# Mutating a minibinder against a Segatella SusF domain protein

The target is the outer membrane protein SusF N-terminal domain-containing protein from Segatella.

Target sequence: MKKLSLYITLALAGLFMGACSDDYTDWTSPQSNAQEDAITFPDFKATAVKAFDLNNPGAQVKTFALNEAALPEGYKLANARIELTADGVANAKTTTVSTTLAGLADSATIQKVVSEAFGLRPIPRTLNAHVFVNAIKNGQAAYIDAGTVKVVATPKAPKIEIEYYLTGNINSWNNNDKTYAVKNSGADVYTDPVFNITLTAAQVAGQSKVEFKLTPKSKIGTNDWSECISAAKEDGKLATNNAGGNFSFDVVPGANSYKLSFNLLDQTWTCTALR

Starting binder sequence: MSLSPEEERRRVARKAVDAFLKLVDEMEEELPPTRSHFNQFFQLDARFQYKFPEYEDFFDYLDQSTIKVGGQDNVTAEFLKELREFLEDFRRKL

The predicted pose of the binder on its target:
């Protein structure tokens, strides 16, 4: 049985009379309920909106629509929020996101929710949005469950160029050197975001440790390091926009080559010494 | 000494702002805020807006700030510091 959560305070009883003696002492603790016990109105339900793309979305995106006229007479909407879960993901994390009454949410926040649950591949992804609102009637707040709608968003993918070049100690940090090309399969970079290079033992001879960054094709020869792919602090992770440090690996006895693999969509990398 | 109706109304408003500030204190001690803290903030905002609808600038600030931060996982100590400064300034002007 769903219990109606009713906040009755002495201050609310006095609001319409203009009396100054009514001391609303329950501002900090709506103590009479668990707060999560929202009420429902059968005709007041959020509705789904068009699927949207998070590539150039503006500051806000519309995630649902409401019809205030579907509330019983006397209710005035005050605020809204959504609880988002990734559709089809077991034990999906719930993320609470603030919205306007028009269902507008911060676009960067929606991007973060989508990308954390599904990754950055730019294909449509479905979230379940459980819509909650607060409304006021006769000085009393009502916490209302407006139901769940699907939100379909295509995440903004990171910028991935068609080719990179290894720039590091093996070429004296010369970012005009195209010797060490790092390429994917030749497919679309968002279909195959895995870029590889194999360095021979001869190419790394003279180093005890190879250190490098990846220079994107658009920046080769420019002395502009601002878009280099770099090592993130966590092992096996990379960072864009030169936000990390040098990639590195040890030159080990007996290795004939070193295969470097960079997934620029998942932002991971590996180095495998080959015999 | 009795308070005029306007002075009593301002006294009640200050108590409500103290409730907002208490929630900010609790959120600063547990970041990111819990779902309960976030829900309580919205409920308090709705009740304050109903009782004191004349403070439109207050509600415009809260609406813009909560939308701009996006969600509870994005609430930082810096956001709470700015919110506290706004609440304290508003309280002083009551």
């Amino acid at each position: 049985m769903k219990k109606l959560s009713l906040y009755i305070t002495l201050a609310l009883a006095g609001l319409f009379m203009g009396a100054c003696s009514d001391d609303y002492t329950d501002w900090t603790s709506p103590q009479s309920n668990a707060q999560e016990d929202a009420i429902t109105f059968p005709d007041f339900k959020a509705t789904a909106v068009k699927a949207f793309d998070l590539n150039n979305p503006g500051a806000q995106v519309k995630t649902f629509a409401l019809n205030e006229a579907a509330l019983p007479e006397g209710y005035k909407l005050a605020n809204a929020r959504i609880e988002l879960t990734a559709d089809g993901v077991a034990n999906a994390k719930t993320t609470t996101v603030s919205t306007t009454l028009a269902g507008l949410a911060d676009s960067a926040t929606i991007q973060k929710v989508v990308s954390e649950a599904f990754g950055l591949r730019p294909i449509p992804r479905t979230l379940n949005a459980h819509v909650f609102v607060n409304a006021i009637k006769n000085g009393q707040a009502a916490y209302i469950d407006a139901g769940t709608v699907k939100v379909v968003a295509t995440p903004k993918a990171p910028k991935i160029e068609i080719e990179y070049y290894l720039t590091g100690n093996i070429n004296s940090w010369n970012n005009n050197d195209k010797t060490y090309a790092v390429k994917n399969s030749g497919a679309d970079v968002y279909t195959d975001p895995v870029f590889n290079i194999t360095l021979t033992a001869a190419q790394v001879a003279g180093q005890s440790k190879v250190e490098f960054k990846l220079t994107p094709k658009s920046k080769i020869g420019t002395n502009d390091w601002s878009e280099c792919i770099s090592a993130a602090k966590e092992d096996g992770k990379l960072a864009t926009n030169n936000a990390g440090g040098n990639f590195s690996f040890d030159v080990v006895p007996g290795a004939n080559s070193y295969k470097l693999s960079f997934n620029l969509l998942d932002q991971t990398w590996t180095c495998t010494a080959l015999r | 000494m009795s308070l005029s109706p306007e002075e009593e109304r301002r006294r009640v408003a200050r108590k409500a702002v103290d409730a907002f500030l208490k929630l900010v204190d609790e959120m600063e001690e547990e970041l990111p805020p819990t779902r309960s803290h976030f829900n309580q903030f919205f409920q308090l905002d709705a009740r304050f807006q109903y009782k004191f609808p004349e403070y439109e600038d207050f509600f415009d600030y809260l609406d813009q700030s909560t939308i701009k931060v996006g969600g509870q996982d994005n609430v930082t100590a810096e956001f709470l510091k700015e919110l506290r400064e706004f609440l304290e300034d508003f309280r002083r002007k009551l």

Every complex described here is a predicted structure, and every effect on binding is computed rather than measured.

## Serine in place of Ile67

The reference, meaning the best design so far, is initially the starting binder. Its Ile67, in helix 4, rests against the target's Ser98, Thr99 and Thr100. Does a variant with serine here outperform the reference?

No, they are predicted to perform alike, and isoleucine stays. The binder shifts, and Ser67 only grazes target Gln60 and Asp106, suggesting that the larger side chain's packing is dispensable.

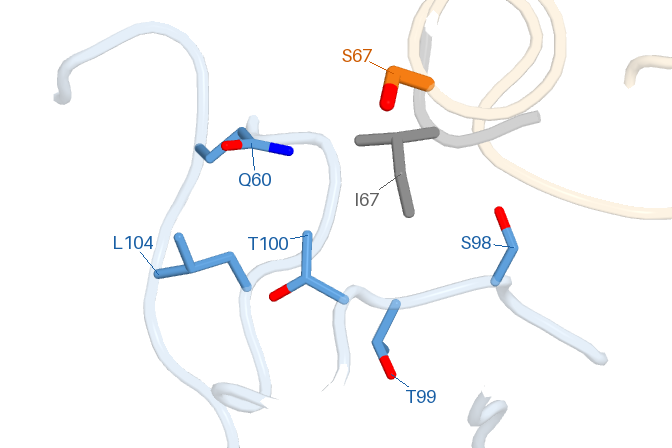
Serine (orange) in place of Ile67 (gray), with target Gln60, Ser98, Thr99 and Thr100 in blue. Only one of the repeated predictions is pictured each time, with dashes for its possible hydrogen bonds; the description keeps to bonds found in a majority of the models.

## Glutamate in place of Asp73

Asp73, in a binder loop, forms a salt bridge with target Lys93. Is the glutamate variant better, worse or tied?

Better, by prediction, and it becomes the reference. In a shifted pose, Glu73 lies against target Thr95 and hydrogen-bonds to the backbone of Thr96, while binder Asn39 gains a hydrogen bond to target Asn134. The charge is unchanged, so the extra reach probably helps.

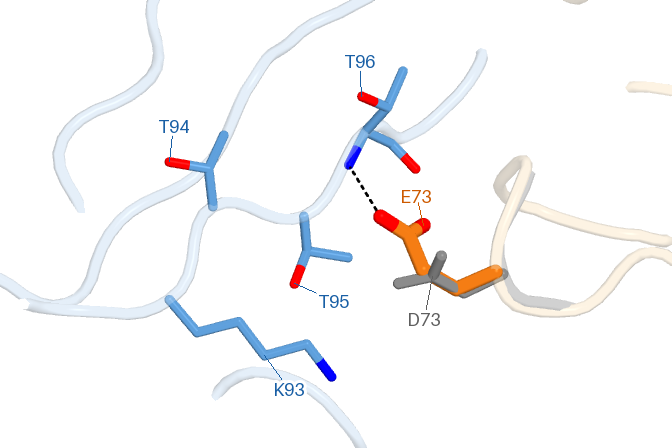
Glutamate in place of Asp73, with target Lys93, Thr94, Thr95 and Thr96.

## Glycine in place of Leu44

Leu44, in the binder's helix 2, sits against target Trp27. Is glycine here expected to increase affinity?

No, a large decrease is expected, and leucine stays. Gly44 makes a backbone hydrogen bond with Trp27, but the binder moves, and its Ile67 and Gly70 lose their contacts with target Ser98. Flexible glycine may destabilize the helix, with effects well beyond the mutation.

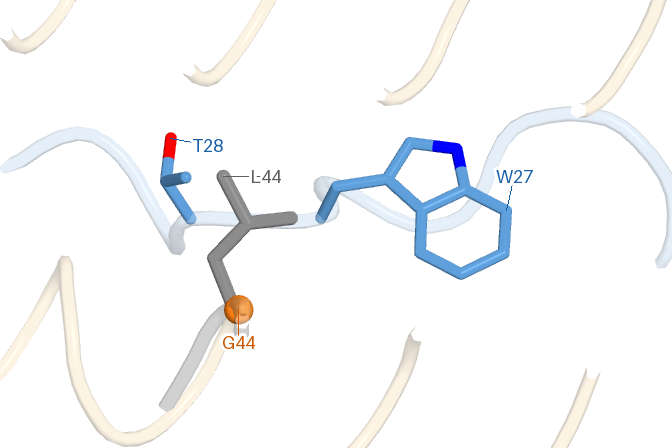
Glycine in place of Leu44, with target Trp27 and Thr28.

## Valine in place of Asn39, isoleucine in place of Arg47

In helix 2, binder Asn39 hydrogen-bonds to target Gln35 and Asn134 and touches Tyr143. Binder Arg47 bonds to the backbone of target Asp26 and Trp27 and leans on Trp27 and Ala141. What is the verdict on valine at 39 with isoleucine at 47?

Favorable: predicted binding improves, and both mutations are carried forward. Val39 keeps the Tyr143 contact, and Ile47 meets target Leu12, Phe16 and Ala141. As the pose shifts, binder Phe42 gains target Ala80, though some contacts elsewhere disappear. Nonpolar side chains plausibly suit these hydrophobic partners, but neither mutation can be credited alone.

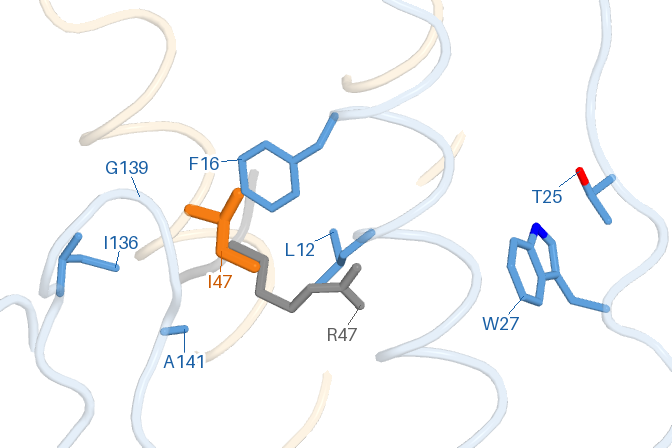
Isoleucine in place of Arg47, with target Leu12, Phe16, Trp27 and Ala141.

## Arginine in place of Gln43, asparagine in place of Thr66

Binder Gln43, in helix 2, brushes target Ile8, Leu12, Asn134 and Tyr143. Binder Thr66, in helix 4, hydrogen-bonds through its backbone to target Ser98. With arginine at 43 and asparagine at 66, is binding tighter, looser or the same?

Tighter, as modelled, making this variant the reference. Arg43 only skims Asn134 and Asn66 has no consistent partner, so their own contacts do not explain the gain. It may be indirect: binder Glu73 gains a salt bridge with target Lys112, and binder Ile67 trades its packing for a backbone hydrogen bond to Ser98.

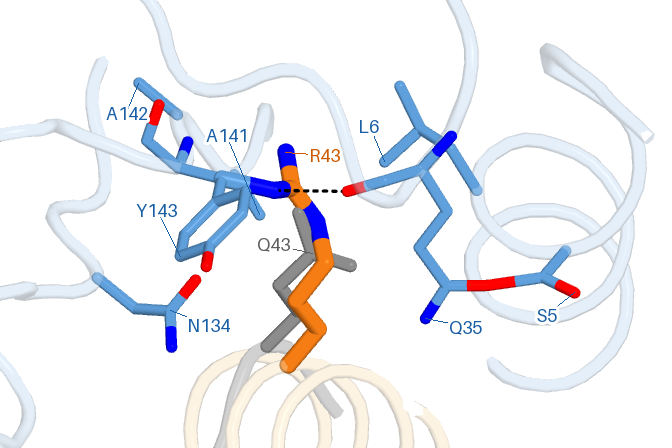
Arginine in place of Gln43, with target Gln35, Asn134, Ala141 and Tyr143.

## Isoleucine in place of Val39, aspartate in place of Ala46

The binder's Val39 and Ala46, both in helix 2, touch target Tyr143 and Asn134 respectively. Does isoleucine at 39 with aspartate at 46 gain, preserve or sacrifice binding strength?

It sacrifices much of the predicted strength, and the reference stands. The variant cannot be placed reliably on the target. Aspartate may bury a charge where only a methyl group fits, or isoleucine may crowd Tyr143; the pair leaves this unresolved.

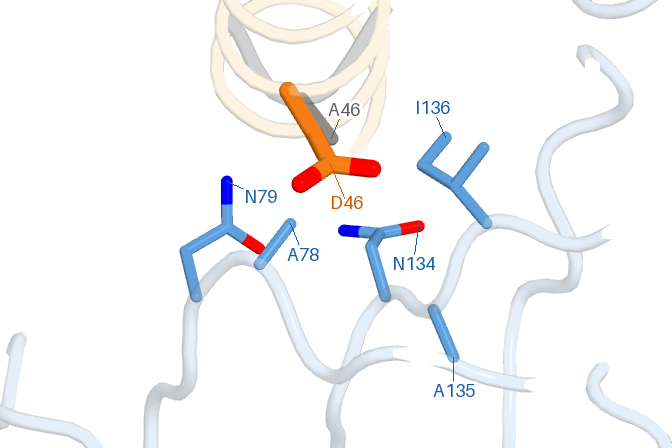
Aspartate in place of Ala46, overlaid on the reference's pose, with target Asn79, Asn134 and Ile136.

## Leucine in place of Tyr50

Binder Tyr50, in helix 2, lies against target Ile136 and Gly139. Does the leucine variant outperform the reference?

No, their computed binding is similar, so tyrosine remains. Leu50 keeps both partners and adds target Gln140. Elsewhere, a few contacts form, while binder Ile47 loses target Ala141. An aliphatic side chain seems to cover this patch as well as a ring does.

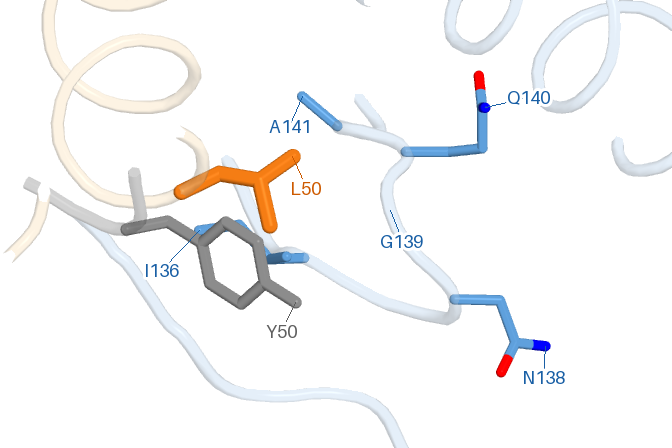
Leucine in place of Tyr50, with target Ile136, Gly139 and Gln140.

## Phenylalanine in place of Tyr50

Phenylalanine removes only the hydroxyl from binder Tyr50, the residue covering target Ile136 and Gly139. Does this variant count as better, worse or a tie?

A predicted tie, and the reference is unchanged. Phe50 touches the same residues, so the hydroxyl appears to contribute little, in agreement with the leucine result.

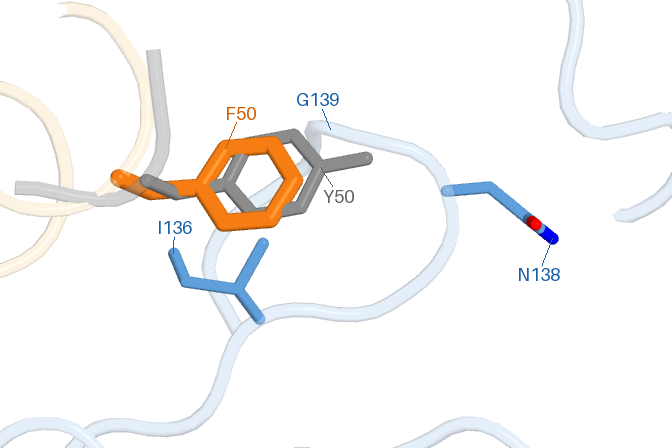
Phenylalanine in place of Tyr50, with target Ile136, Asn138 and Gly139.

## Alanine in place of Phe52

The binder's loop residue Phe52 touches target Trp27 in the starting design but has no lasting contact in the reference. Is alanine here expected to increase affinity?

No, little change is expected, and phenylalanine is kept. Ala52 also lacks a partner, although binder Val12 and Arg43 now reach target Trp27, and binder Ala19 reaches target Thr28. The ring probably matters little to the interface in this pose.

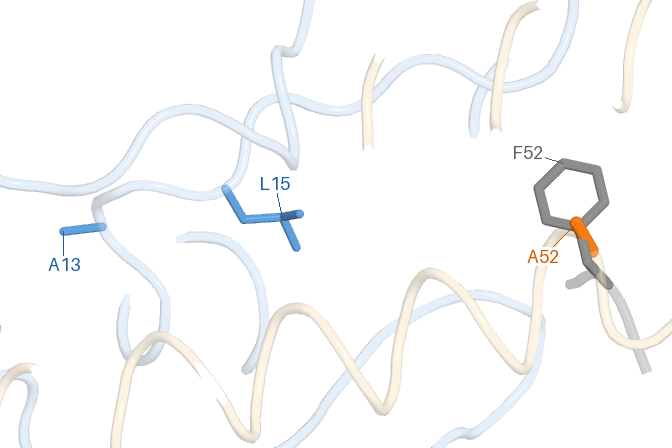
Alanine in place of Phe52, with target Ala13 and Leu15.

## Proline in place of Arg35, methionine in place of Phe38

In helix 2, binder Arg35 forms a salt bridge with target Glu83, close to the like charge of target Arg81. Binder Phe38 rests on target Thr96. What is the verdict on proline at 35 with methionine at 38?

Unfavorable, with far weaker predicted binding; neither mutation is kept. Met38 still meets Thr96, but Pro35 has no stable partner, and the shifted pose separates binder Phe42 from target Ala80. New contacts elsewhere apparently fail to compensate. The lost salt bridge is a plausible cause, though this variant cannot separate the mutations.

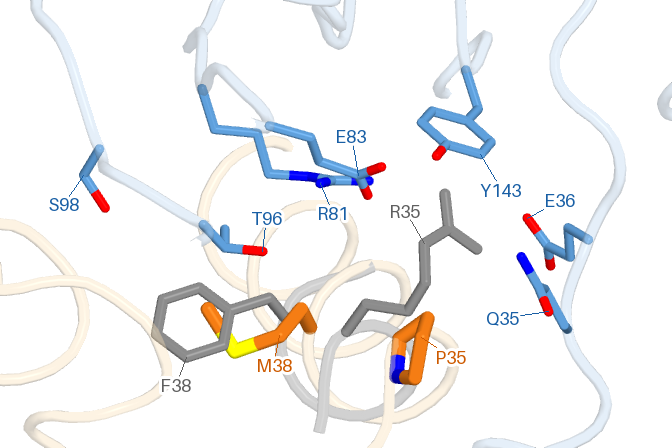
Proline in place of Arg35 and methionine in place of Phe38, with target Arg81, Glu83 and Thr96.

## Methionine in place of Phe38

Now only binder Phe38, the neighbor of target Thr96, changes to methionine. Is binding tighter, looser or the same?

About the same in the prediction, so Phe38 stays. Methionine, also large and nonpolar, preserves the Thr96 contact. This points to proline as the likely source of the preceding loss, through removing the salt bridge, constraining the backbone, or both.

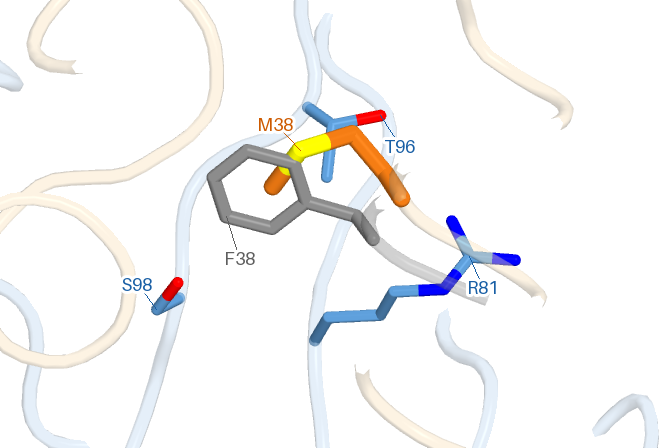
Methionine in place of Phe38, with target Arg81, Thr96 and Ser98.

## Glutamate in place of Lys15, glutamine in place of Ala19

Neither Lys15 nor Ala19, in the binder's helix 1, consistently touches the target in the reference. Does glutamate at 15 with glutamine at 19 gain, preserve or sacrifice binding strength?

Modelled strength is preserved, and the pair is not adopted. In a shifted pose, Glu15 grazes target Trp27 and Thr28. Gln19 lies against both and target Pro30, and hydrogen-bonds to the Thr28 backbone. These contacts may only repay the cost of ordering and dehydrating polar side chains.

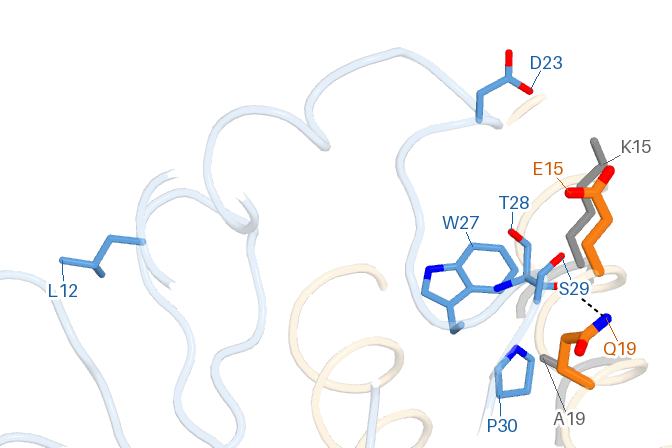
Glutamate in place of Lys15 and glutamine in place of Ala19, with target Trp27, Thr28 and Pro30.

## Aspartate in place of Gln72

Gln72, in a binder loop, sits against target Thr96 and hydrogen-bonds to its backbone through both main chain and side chain. Does the aspartate variant outperform the reference?

No, they are predicted to bind about equally, and glutamine stays. Although the pose shifts, Asp72 reproduces these interactions, suggesting that a shorter polar side chain suffices.

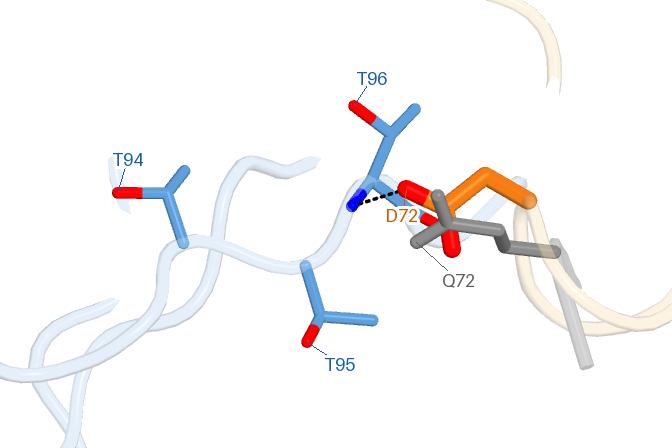
Aspartate in place of Gln72, with target Thr94, Thr95 and Thr96.

## Proline in place of Leu44

In the current reference, Leu44 of binder helix 2 has no persistent target contact. Is the proline variant better, worse or tied?

Far worse, by prediction, and leucine is retained. No dependable binding arrangement emerges. Proline lacks the amide hydrogen needed within a helix, so this result and the glycine one both suggest a structural role for Leu44.

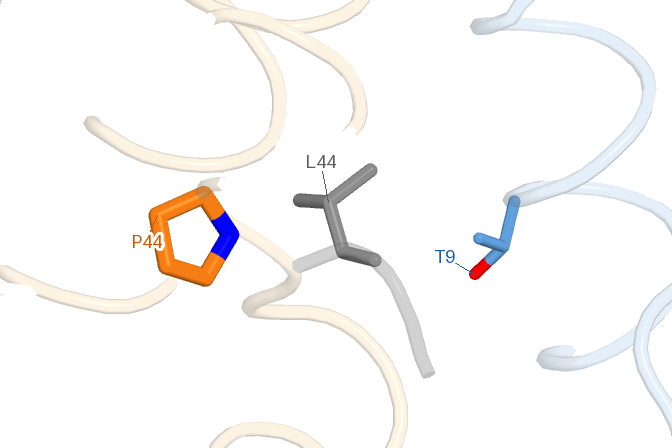
Proline in place of Leu44, overlaid on the reference's pose, with target Thr9.

## What this target wants from a binder

The best design carries Val39, Arg43, Ile47, Asn66 and Glu73. Its interface is confidently modelled, and it is predicted to bind far better than the starting binder.

Final binder sequence: MSLSPEEERRRVARKAVDAFLKLVDEMEEELPPTRSHFVQFFRLDAIFQYKFPEYEDFFDYLDQSNIKVGGQENVTAEFLKELREFLEDFRRKL

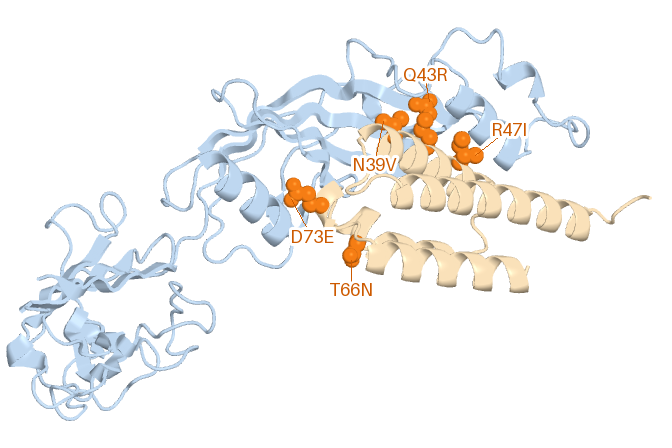
The whole final complex, with the target pale blue, the binder pale orange and the mutated side chains as orange spheres.

The predictions favor an intact helix 2 presenting a largely nonpolar face to the target's strands. Binder Phe42 covers target Asn79, Ala80, Arg81 and Ser98, although no mutation tests it. Binder Val39 and Ile47, favored as a pair, meet target Tyr143 and Ala141. Position 38 accepts phenylalanine or methionine, and position 50 accepts tyrosine, phenylalanine or leucine.

Polar contacts complete the modelled interface. Binder Arg35 pairs with target Glu83, and the backbone at binder positions 67, 70 and 72 hydrogen-bonds to target Ser98 or Thr96. Glutamate is favored over aspartate at 73, where it ultimately bridges target Lys93 and Lys112. Binder Arg43 and Asn66 help as a pair, for unclear reasons.

The predictions argue against glycine or proline at 44, isoleucine at 39 combined with aspartate at 46, and probably proline at 35. Extra contacts around target Trp27 and Thr28 bring no clear predicted gain.